Interviewer: The target is a DUF982 domain-containing protein: MPNTAAKLEPVVSTLAFFPLASRRDMVRGAAVTLDRLQGNDATIYWRATCRQLGAELLDLGCPEDVMRGEIMNFQDAVQMELMWLHRNEEARG

The starting antibody Fv, numbered sequentially along each chain, is: VH: QVQLVQSGAEVKKPGASVKVSCKASGYTFKDYWMHWVRQAPGQGLEWMGYIASRSGNAKYNEKFRGKATMTSDTSASTAYMELSSLRSDDTAVYYCARVEDYDWDFLYWGQGTTVTVSS VL: DIVMTQSPSTLSASVGDRVTITCKASQDLSDALAWYQQKPGKAPKLLISDATKLQSGVPSRFSGSGSGTEFTLTISSLQPDDFATYFCQQPSFLWATFGQGTKLEIK

Co-folded model of the target and the binder:
């Protein structure tokens, strides 16, 4: 998030990470990826994804408890998207 | 310091409903999901589903879809699980459980609530 | 769905014995496996995460090993407090699956 950092501790950079659960591109991307993965590959992908997002939030100054909440809300959104993907599979079969 | 305290034992007749509560303390309730796990007498553990405390969204093990309803009251730091149309094979101990992170290693457990369904 | 199968179902042993409990998974889990101890009338207690990582406060006589589809829990010198039922668990983000349990009994 490069901005005119010289002028501040901008609240803007903290606000630049809108709730992860509202990032539909990220939610859909994760759900599609998980839908294609099985067992251990899904576990590895999810662990890596959560670690990366958590680190980015912490780097933006997000308190740890708030960061954990954001990750849990993101996980909820991804689970809901997975349910939509599975409903389409059931309709085919 | 994390503590999950469940409601007391229940004895019910077939066809009735029961609502089990799980009151949480020692952490920010809305930041974590609450899972429910059942254990029938002499049997193993079965994951039933979870309630995402912040959003109110729930996910169920397909075996319990239509049987269990999971909700929460963030202002009371309490999760609930209601079982409907009880049958004798719903007799079990029901646990609430919380994970520490995004893996479902259940680090914190409630003491369990025994639900007995008998005529 | 991932099926978790434990063996043996029941194990009889004496204080001081070395005991080993096995958990087999129907799919490759790499190291994503947890072990729990449960005593009668009590909630399960997490002992080991990631196949080998001992939880805080768990005695060092407990150890986990394995990867892929086969995992073991070992108690190096059985104590009276260790007679309990032990469960393995696959902790996937998608859903959790438990083994059927192994009851560890006194002789």
């Amino acid at each position: 998030m490069p901005n005119t950092a010289a002028k501040l501790e901008p609240v803007v950079s903290t606000l630049a990470f809108f709730p992860l659960a509202s990032r539909r591109d990220m939610v859909r991307g994760a759900a599609v990826t998980l839908d294609r993965l099985q067992g251990n590959d899904a576990t590895i992908y999810w662990r890596a994804t959560c670690r990366q997002l958590g680190a980015e939030l912490l780097d933006l100054g997000c308190p740890e408890d708030v960061m954990r909440g954001e990750i849990m809300n993101f996980q909820d959104a991804v689970q809901m998207e997975l349910m939509w993907l599975h409903r389409n599979e059931e309709a085919r079969g | 310091q994390v503590q999950l305290v469940q409601s007391g034992a229940e004895v019910k007749k077939p066809g009735a409903s029961v609502k089990v509560s799980c009151k949480a303390s020692g952490y920010t309730f809305k930041d974590y999901w609450m899972h429910w796990v059942r254990q029938a007498p002499g049997q193993g553990l079965e994951w039933m589903g979870y309630i995402a405390s912040r959003s109110g969204n729930a996910k169920y093990n397909e075996k319990f879809r239509g049987k269990a309803t999971m909700t929460s009251d963030t202002s009371a730091s309490t999760a609930y699980m209601e079982l409907s149309s009880l049958r004798s094979d719903d007799t079990a101990v029901y646990y609430c459980a919380r994970v520490e992170d995004y893996d479902w290693d259940f680090l914190y457990w409630g003491q369990g609530t025994t639900v007995t369904v008998s005529s | 769905d991932i099926v978790m199968t434990q063996s043996p179902s029941t194990l009889s042993a004496s204080v001081g014995d070395r005991v080993t409990i096995t958990c087999k998974a129907s799919q490759d889990l790499s190291d994503a496996l947890a072990w729990y101890q449960q005593k009668p009338g009590k909630a399960p207690k997490l002992l080991i995460s990631d196949a080998t990582k001992l939880q805080s406060g768990v005695p060092s006589r407990f150890s986990g090993s394995g990867s892929g589809t086969e995992f073991t829990l070992t108690i190096s010198s059985l104590q009276p407090d260790d007679f309990a039922t032990y469960f393995c668990q696959q902790p996937s983000f998608l859903w959790a699956t438990f083994g059927q349990g192994t009851k560890l009994e006194i002789k």

Designer: All structures and outcomes here come from comparing predicted complexes, not from measurement.

Interviewer: What does VL D28H/S30L do?

Designer: It underperforms the starting design in silico. In CDR-L1, Asp28 makes a backbone-to-backbone hydrogen bond with target Asn40, which VL Ser30 grazes. The new side chains might disturb that loop, but the candidate cannot be placed reliably.

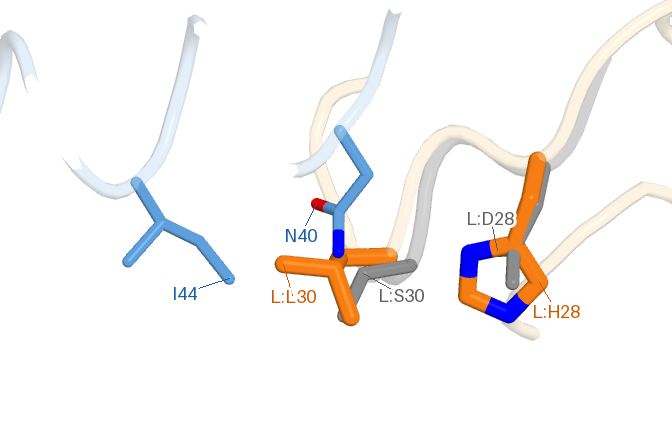
VL D28H/S30L overlaid on the earlier pose near target Asn40 and Ile44, with old side chains gray, new ones orange and target residues blue. Only one of the repeated predictions is pictured each time, with dashes for its possible hydrogen bonds; only those that persist from model to model count as bonds in the text.

Interviewer: And VH Y32L/Y50S with VL D50V?

Designer: Predicted affinity is lower, with no dependable pose. Originally, VH Tyr32 rests against target Arg68, VH Tyr50 brushes target Gln79, and Asp50 in CDR-L2 forms a salt bridge with target Arg47. Valine cannot supply that charge, which may contribute.

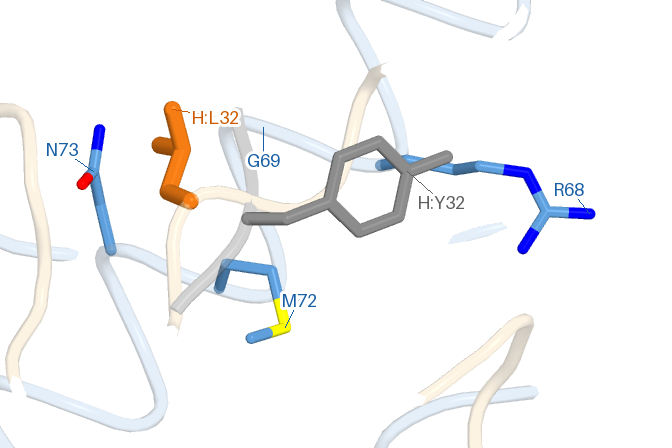
VH Y32L overlaid on the earlier pose near target Arg68 and Met72.

Interviewer: How about VH S55D/Y102H?

Designer: It is predicted to bind worse, and its placement is uncertain. Ser55 in CDR-H2 hydrogen-bonds to target Asp76, which could repel an aspartate. In CDR-H3, histidine offers less surface than Tyr102 for target Cys50, Arg51 and Ile71.

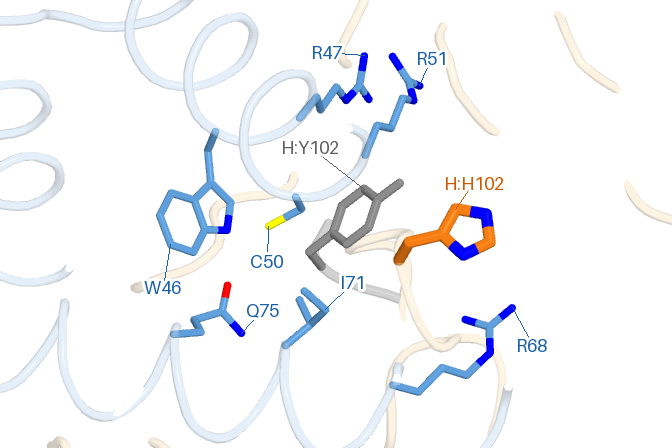
VH Y102H overlaid on the earlier pose near target Cys50, Arg51 and Ile71.

Interviewer: What about VH A52R/S55K?

Designer: This also underperforms in silico. Both original CDR-H2 residues contact target Asp76. Positive charges look complementary, but long side chains may not fit; no reliable pose settles the question.

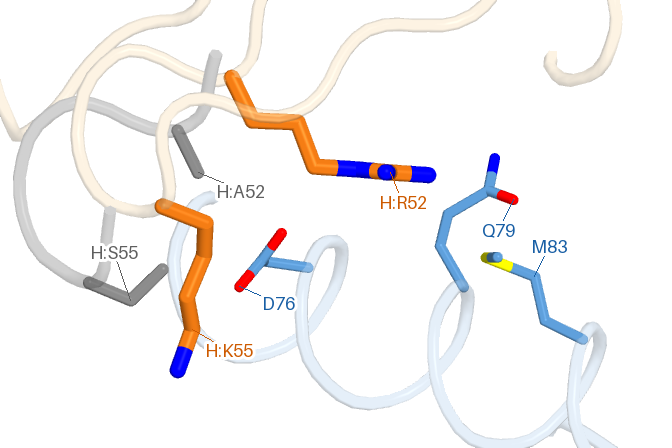
VH A52R/S55K near target Asp76, Gln79 and Met83.

Interviewer: And VH A52V with VL A32F?

Designer: Predicted affinity is higher, making this the current lead. In CDR-L1, Ala32 only skims target Thr43 and Arg47, whereas phenylalanine lies against target Ile44, Arg47 and Arg51, plausibly filling spare room. The pose shifts, and VH Val52 meets target Gln79 instead of Asp76. VH Trp33 gains a hydrogen bond and VH Arg54 a salt bridge to target Asp76, though some packing is lost. Either change could be responsible.

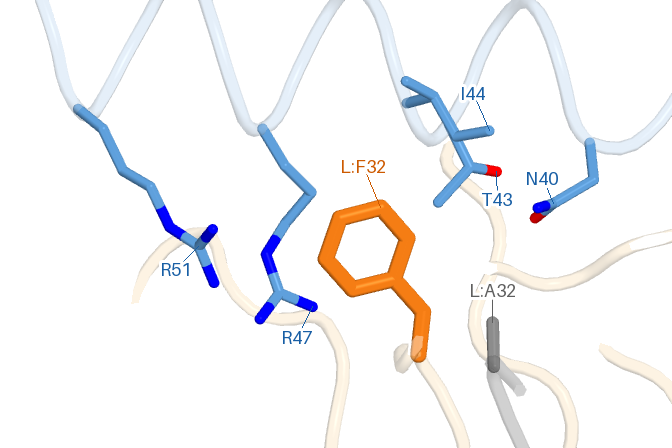
VL A32F near target Ile44, Arg47 and Arg51.

Interviewer: What follows from VH K30T/D31N?

Designer: Predicted affinity is about the same, so the current lead stays. In CDR-H1, Asn31 trades a faint touch on target Met72 for hydrogen bonds to Asp65 and contact with Gly69, while VH Thr30 has no steady partner. VH Trp33 and Arg54 lose hydrogen bonds, perhaps cancelling the gain.

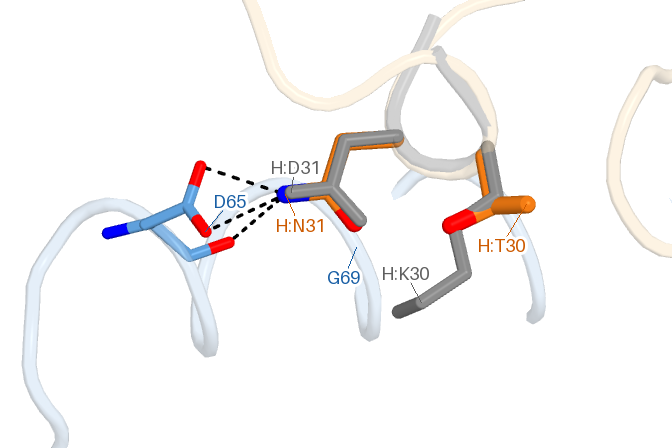
VH K30T/D31N near target Asp65 and Gly69, with the old binder overlaid on the new pose.

Interviewer: And VH W33N/R54Y with VL Q90G?

Designer: It is predicted to bind far worse, without a trustworthy pose. It removes the VH Trp33 ring from target Gln75, Asp76 and Gln79, the VH Arg54 charge facing target Asp76, and CDR-L3 Gln90, which hydrogen-bonds to target Asn40. Any of these could matter.

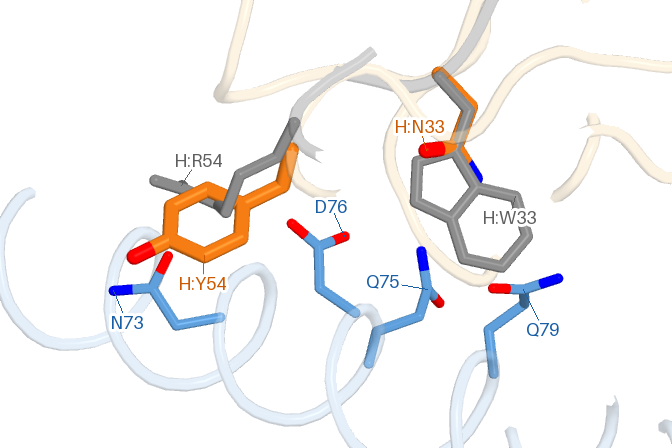
VH W33N/R54Y overlaid on the earlier pose near target Asn73, Gln75 and Asp76.

Interviewer: How does VH D31N/D105N with VL L94N fare?

Designer: It outperforms the current lead in silico and replaces it. VH Asn31 again bonds to the backbone and side chain of target Asp65, where aspartate would face a like charge. Position 105 in CDR-H3 has no steady contact either way, and Asn94 in CDR-L3 leaves target Ala42 to graze Gln79. Since VH D31N brings no net gain alongside K30T, it cannot take sole credit.

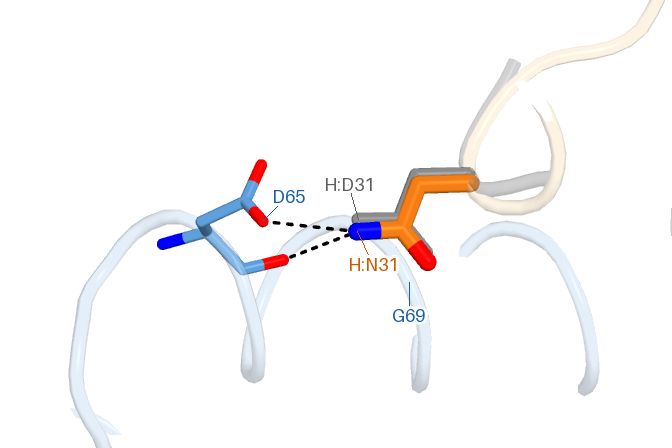
VH D31N near target Asp65 and Gly69, with the old binder overlaid on the new pose.

Interviewer: What about VH N31D/Y102L?

Designer: Predicted affinity is much lower, and the pose is unresolved. The candidate gives up both the amide that bonds to target Asp65 and the ring against target Cys50 and Ile71, which branched leucine may replace poorly.

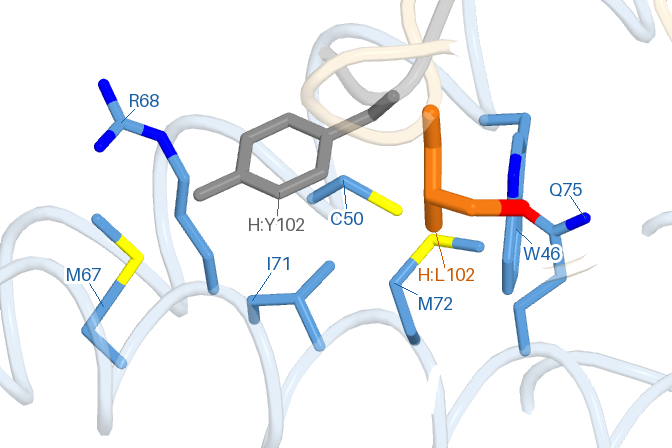
VH Y102L near target Cys50 and Ile71.

Interviewer: And VH N31H with VL F93V?

Designer: It underperforms heavily in silico. VH His31 keeps the bond to target Asp65's backbone but not its side chain. Phe93 in CDR-L3 nestles among target Leu34, Ala42, Thr43, Trp46 and Leu82; valine reaches only Trp46, probably leaving this largely hydrophobic pocket underfilled.

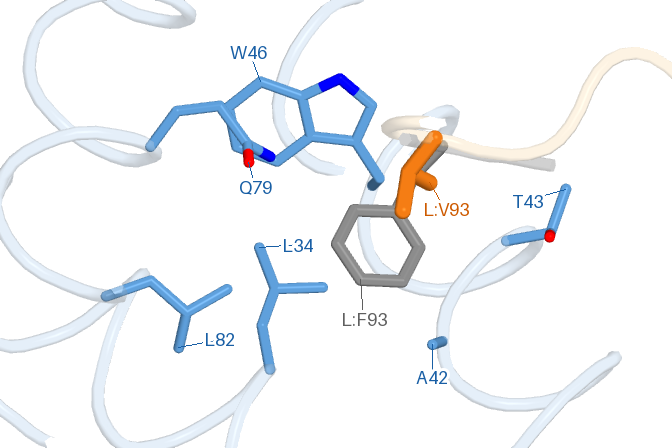
VL F93V near target Leu34, Trp46 and Leu82.

Interviewer: What of VH W33Y/Y102F with VL F32Y?

Designer: It roughly ties in silico and is not kept. VH Tyr33 retains target Met72 and bonds to Asp76's backbone, VH Phe102 retains target Cys50 and Ile71, and VL Tyr32 adds target Asn40. Exchanging one aromatic for another seems tolerated here.

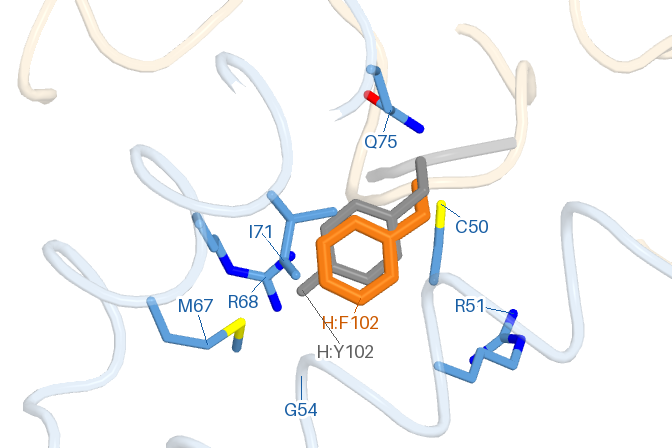
VH Y102F near target Cys50, Arg51 and Ile71.

Interviewer: And VH Y32N with VL F93E/N94Q?

Designer: That is predicted to bind much worse. VH position 32 and VL position 94 make only glancing contacts before and after. VL Glu93 bonds to target Thr43 and still meets Trp46, but loses the ring's other packing. A charge in that greasy pocket is the likeliest problem.

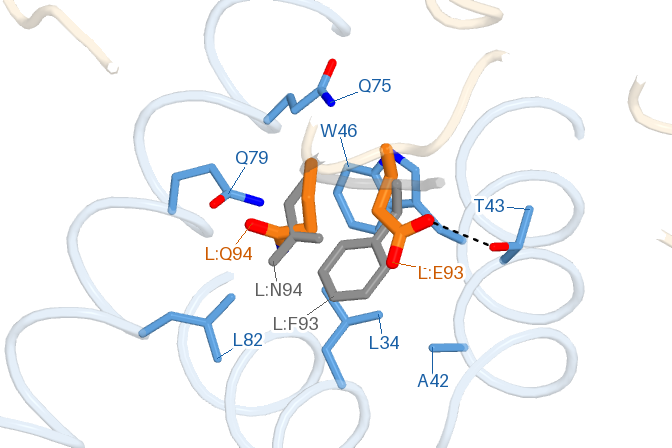
VL F93E/N94Q near target Thr43, Trp46 and Gln79.

Interviewer: How about VH W33H with VL F32Q?

Designer: Predicted affinity is far lower, with no credible placement. VH Trp33 covers target Met72, Gln75 and Asp76, and VL Phe32 covers target Thr43, Ile44 and Arg47. Smaller, more polar replacements probably cannot match those broad faces.

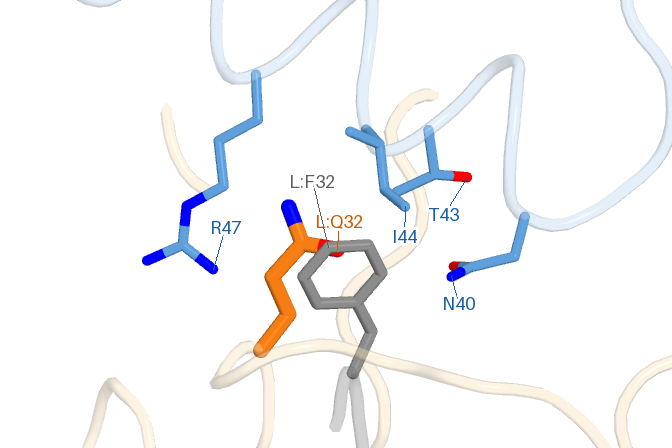
VL F32Q near target Thr43, Ile44 and Arg47.

Interviewer: And VH Y102F with VL L29I?

Designer: This is predicted to bind better and becomes the current lead. Without the hydroxyl, VH Phe102 keeps target Cys50 and Ile71 and adds Met67 and Arg68, suggesting a snugger nonpolar fit. Ile29 in CDR-L1 skims target Asn40 just as leucine does, but neighboring VL Ser30 gains a hydrogen bond there. Both changes may contribute.

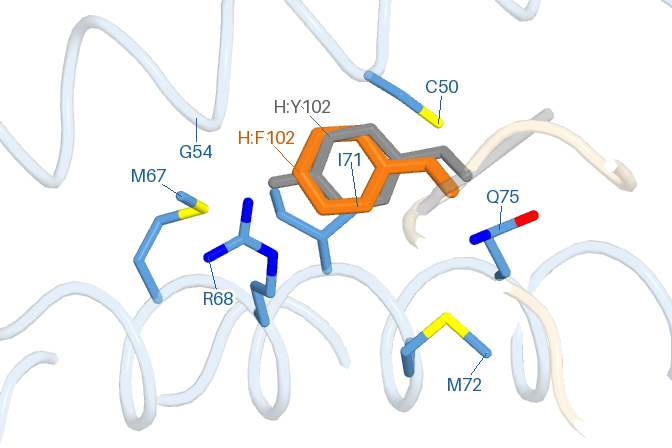
VH Y102F near target Cys50, Met67, Arg68 and Ile71.

Interviewer: What does VH N105D with VL I29L/F32A do?

Designer: It underperforms by a wide margin in silico. The first two reversions leave their own contacts unchanged. VL Ala32, however, merely brushes target Thr43, where phenylalanine spans Asn40, Thr43, Ile44 and Arg47. The missing ring is the probable cause, though contacts elsewhere also go.

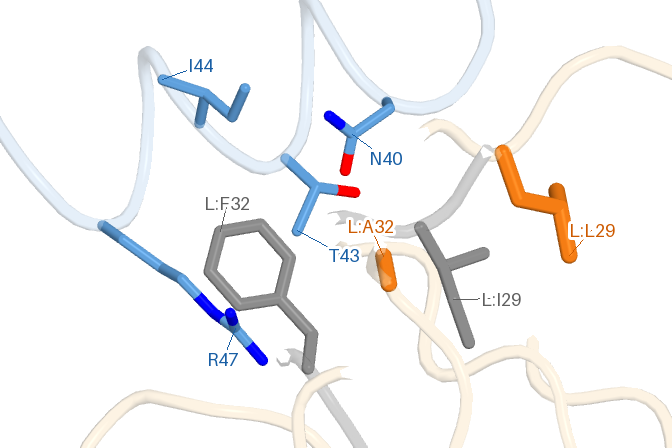
VL I29L/F32A near target Asn40, Thr43, Ile44 and Arg47.

Interviewer: And VH W33Y/S53P/E100L?

Designer: Predicted affinity is essentially unchanged, and the current lead stands. VH Tyr33 again swaps some packing for a bond to target Asp76's backbone. Position 53 in CDR-H2 has no steady contact either way, and Leu100 in CDR-H3 loses just a slight touch on target Arg68.

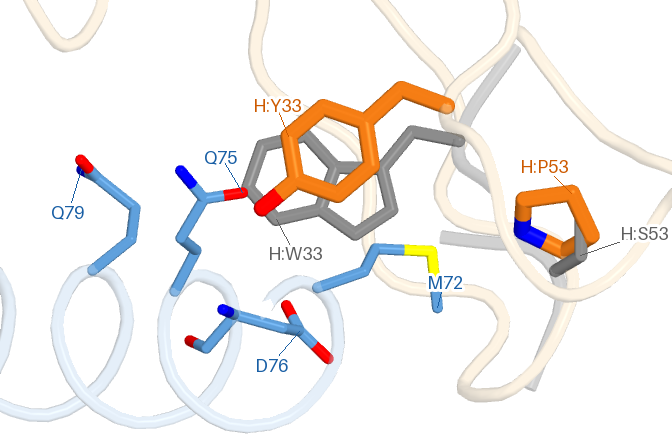
VH W33Y/S53P near target Met72 and Asp76.

Interviewer: What about VH N31S with VL S92H?

Designer: It is predicted to bind far worse. VH Ser31 loses the hydrogen bonds to target Asp65, and His92 in CDR-L3 loses serine's bond to target Thr43. One replacement may be too short, the other too bulky.

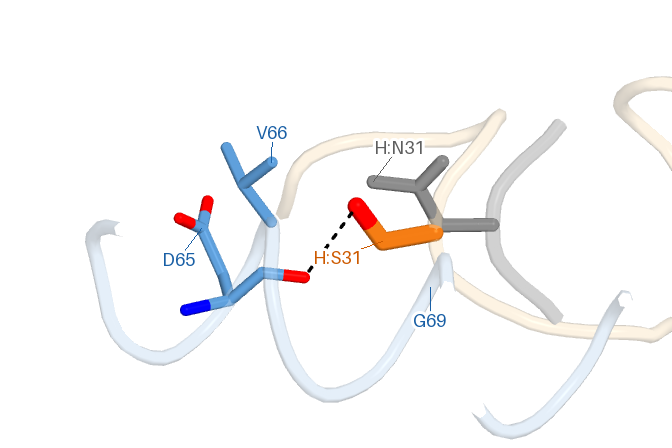
VH N31S near target Asp65 and Gly69.

Interviewer: And VH Y32E/V52E/A58S?

Designer: Predicted affinity is much lower. VH Glu32 gains a salt bridge with target Arg68, but VH Glu52 puts negative charge against target Asp76, and VH Ser55 loses its bond there. VH Ser58 drops a marginal contact with target Met83. Repulsion plausibly outweighs the new pairing.

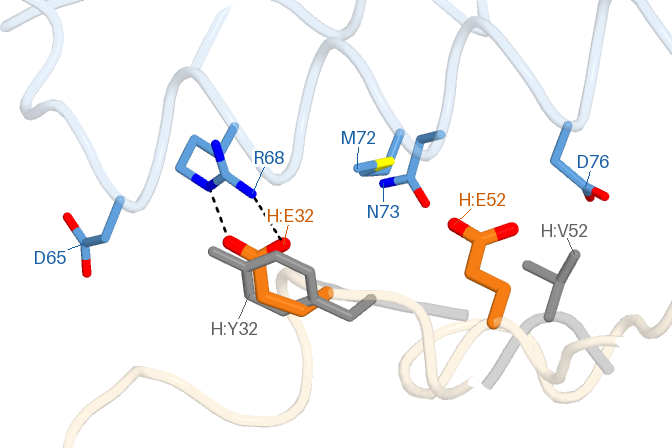
VH Y32E/V52E near target Arg68 and Asp76.

Interviewer: Which design is best overall?

Designer: The one carrying VH D31N/A52V/Y102F/D105N and VL L29I/A32F/L94N. It is predicted to bind far better than the start, with a confidently modelled interface: VH: QVQLVQSGAEVKKPGASVKVSCKASGYTFKNYWMHWVRQAPGQGLEWMGYIVSRSGNAKYNEKFRGKATMTSDTSASTAYMELSSLRSDDTAVYYCARVEDFDWNFLYWGQGTTVTVSS VL: DIVMTQSPSTLSASVGDRVTITCKASQDISDFLAWYQQKPGKAPKLLISDATKLQSGVPSRFSGSGSGTEFTLTISSLQPDDFATYFCQQPSFNWATFGQGTKLEIK

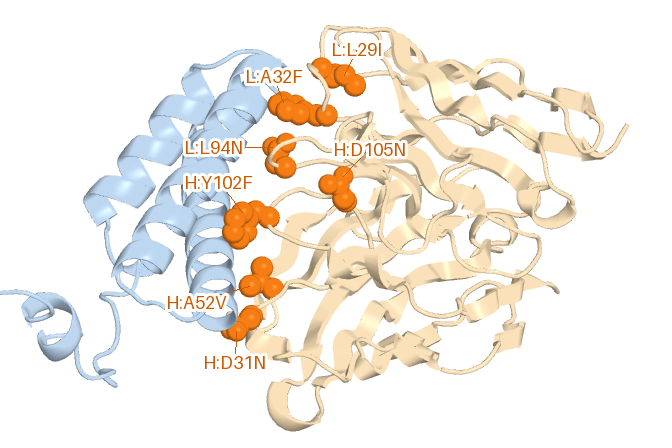
The final complex, with the target pale blue, the binder pale orange and side chains that differ from the start as orange spheres.

Interviewer: So what does this target want from a binder?

Designer: The predictions favor aromatic rings against its helices: VL Phe93 by target Leu34, Trp46 and Leu82, VL Phe32 over target Ile44 and Arg47, VH Phe102 by target Cys50 and Ile71, and tryptophan or tyrosine at VH 33 against target Met72.

Around these, they favor neutral hydrogen-bonding groups: VH Asn31 for target Asp65, VH Ser55 and Asn57 for target Asp76, and VL Ser92 for target Thr43. Acidic residues suit the arginines, with VH Asp101 facing target Arg68, VH Asp103 facing target Arg47 and Arg51, and VL Asp50 facing target Arg47.

Because the changes come in groups, individual effects are inferred. Still, the predictions disfavor replacing those rings with small or polar side chains, charging VL 93, and placing either acids or long basic residues at VH 52 and 55 beside target Asp76.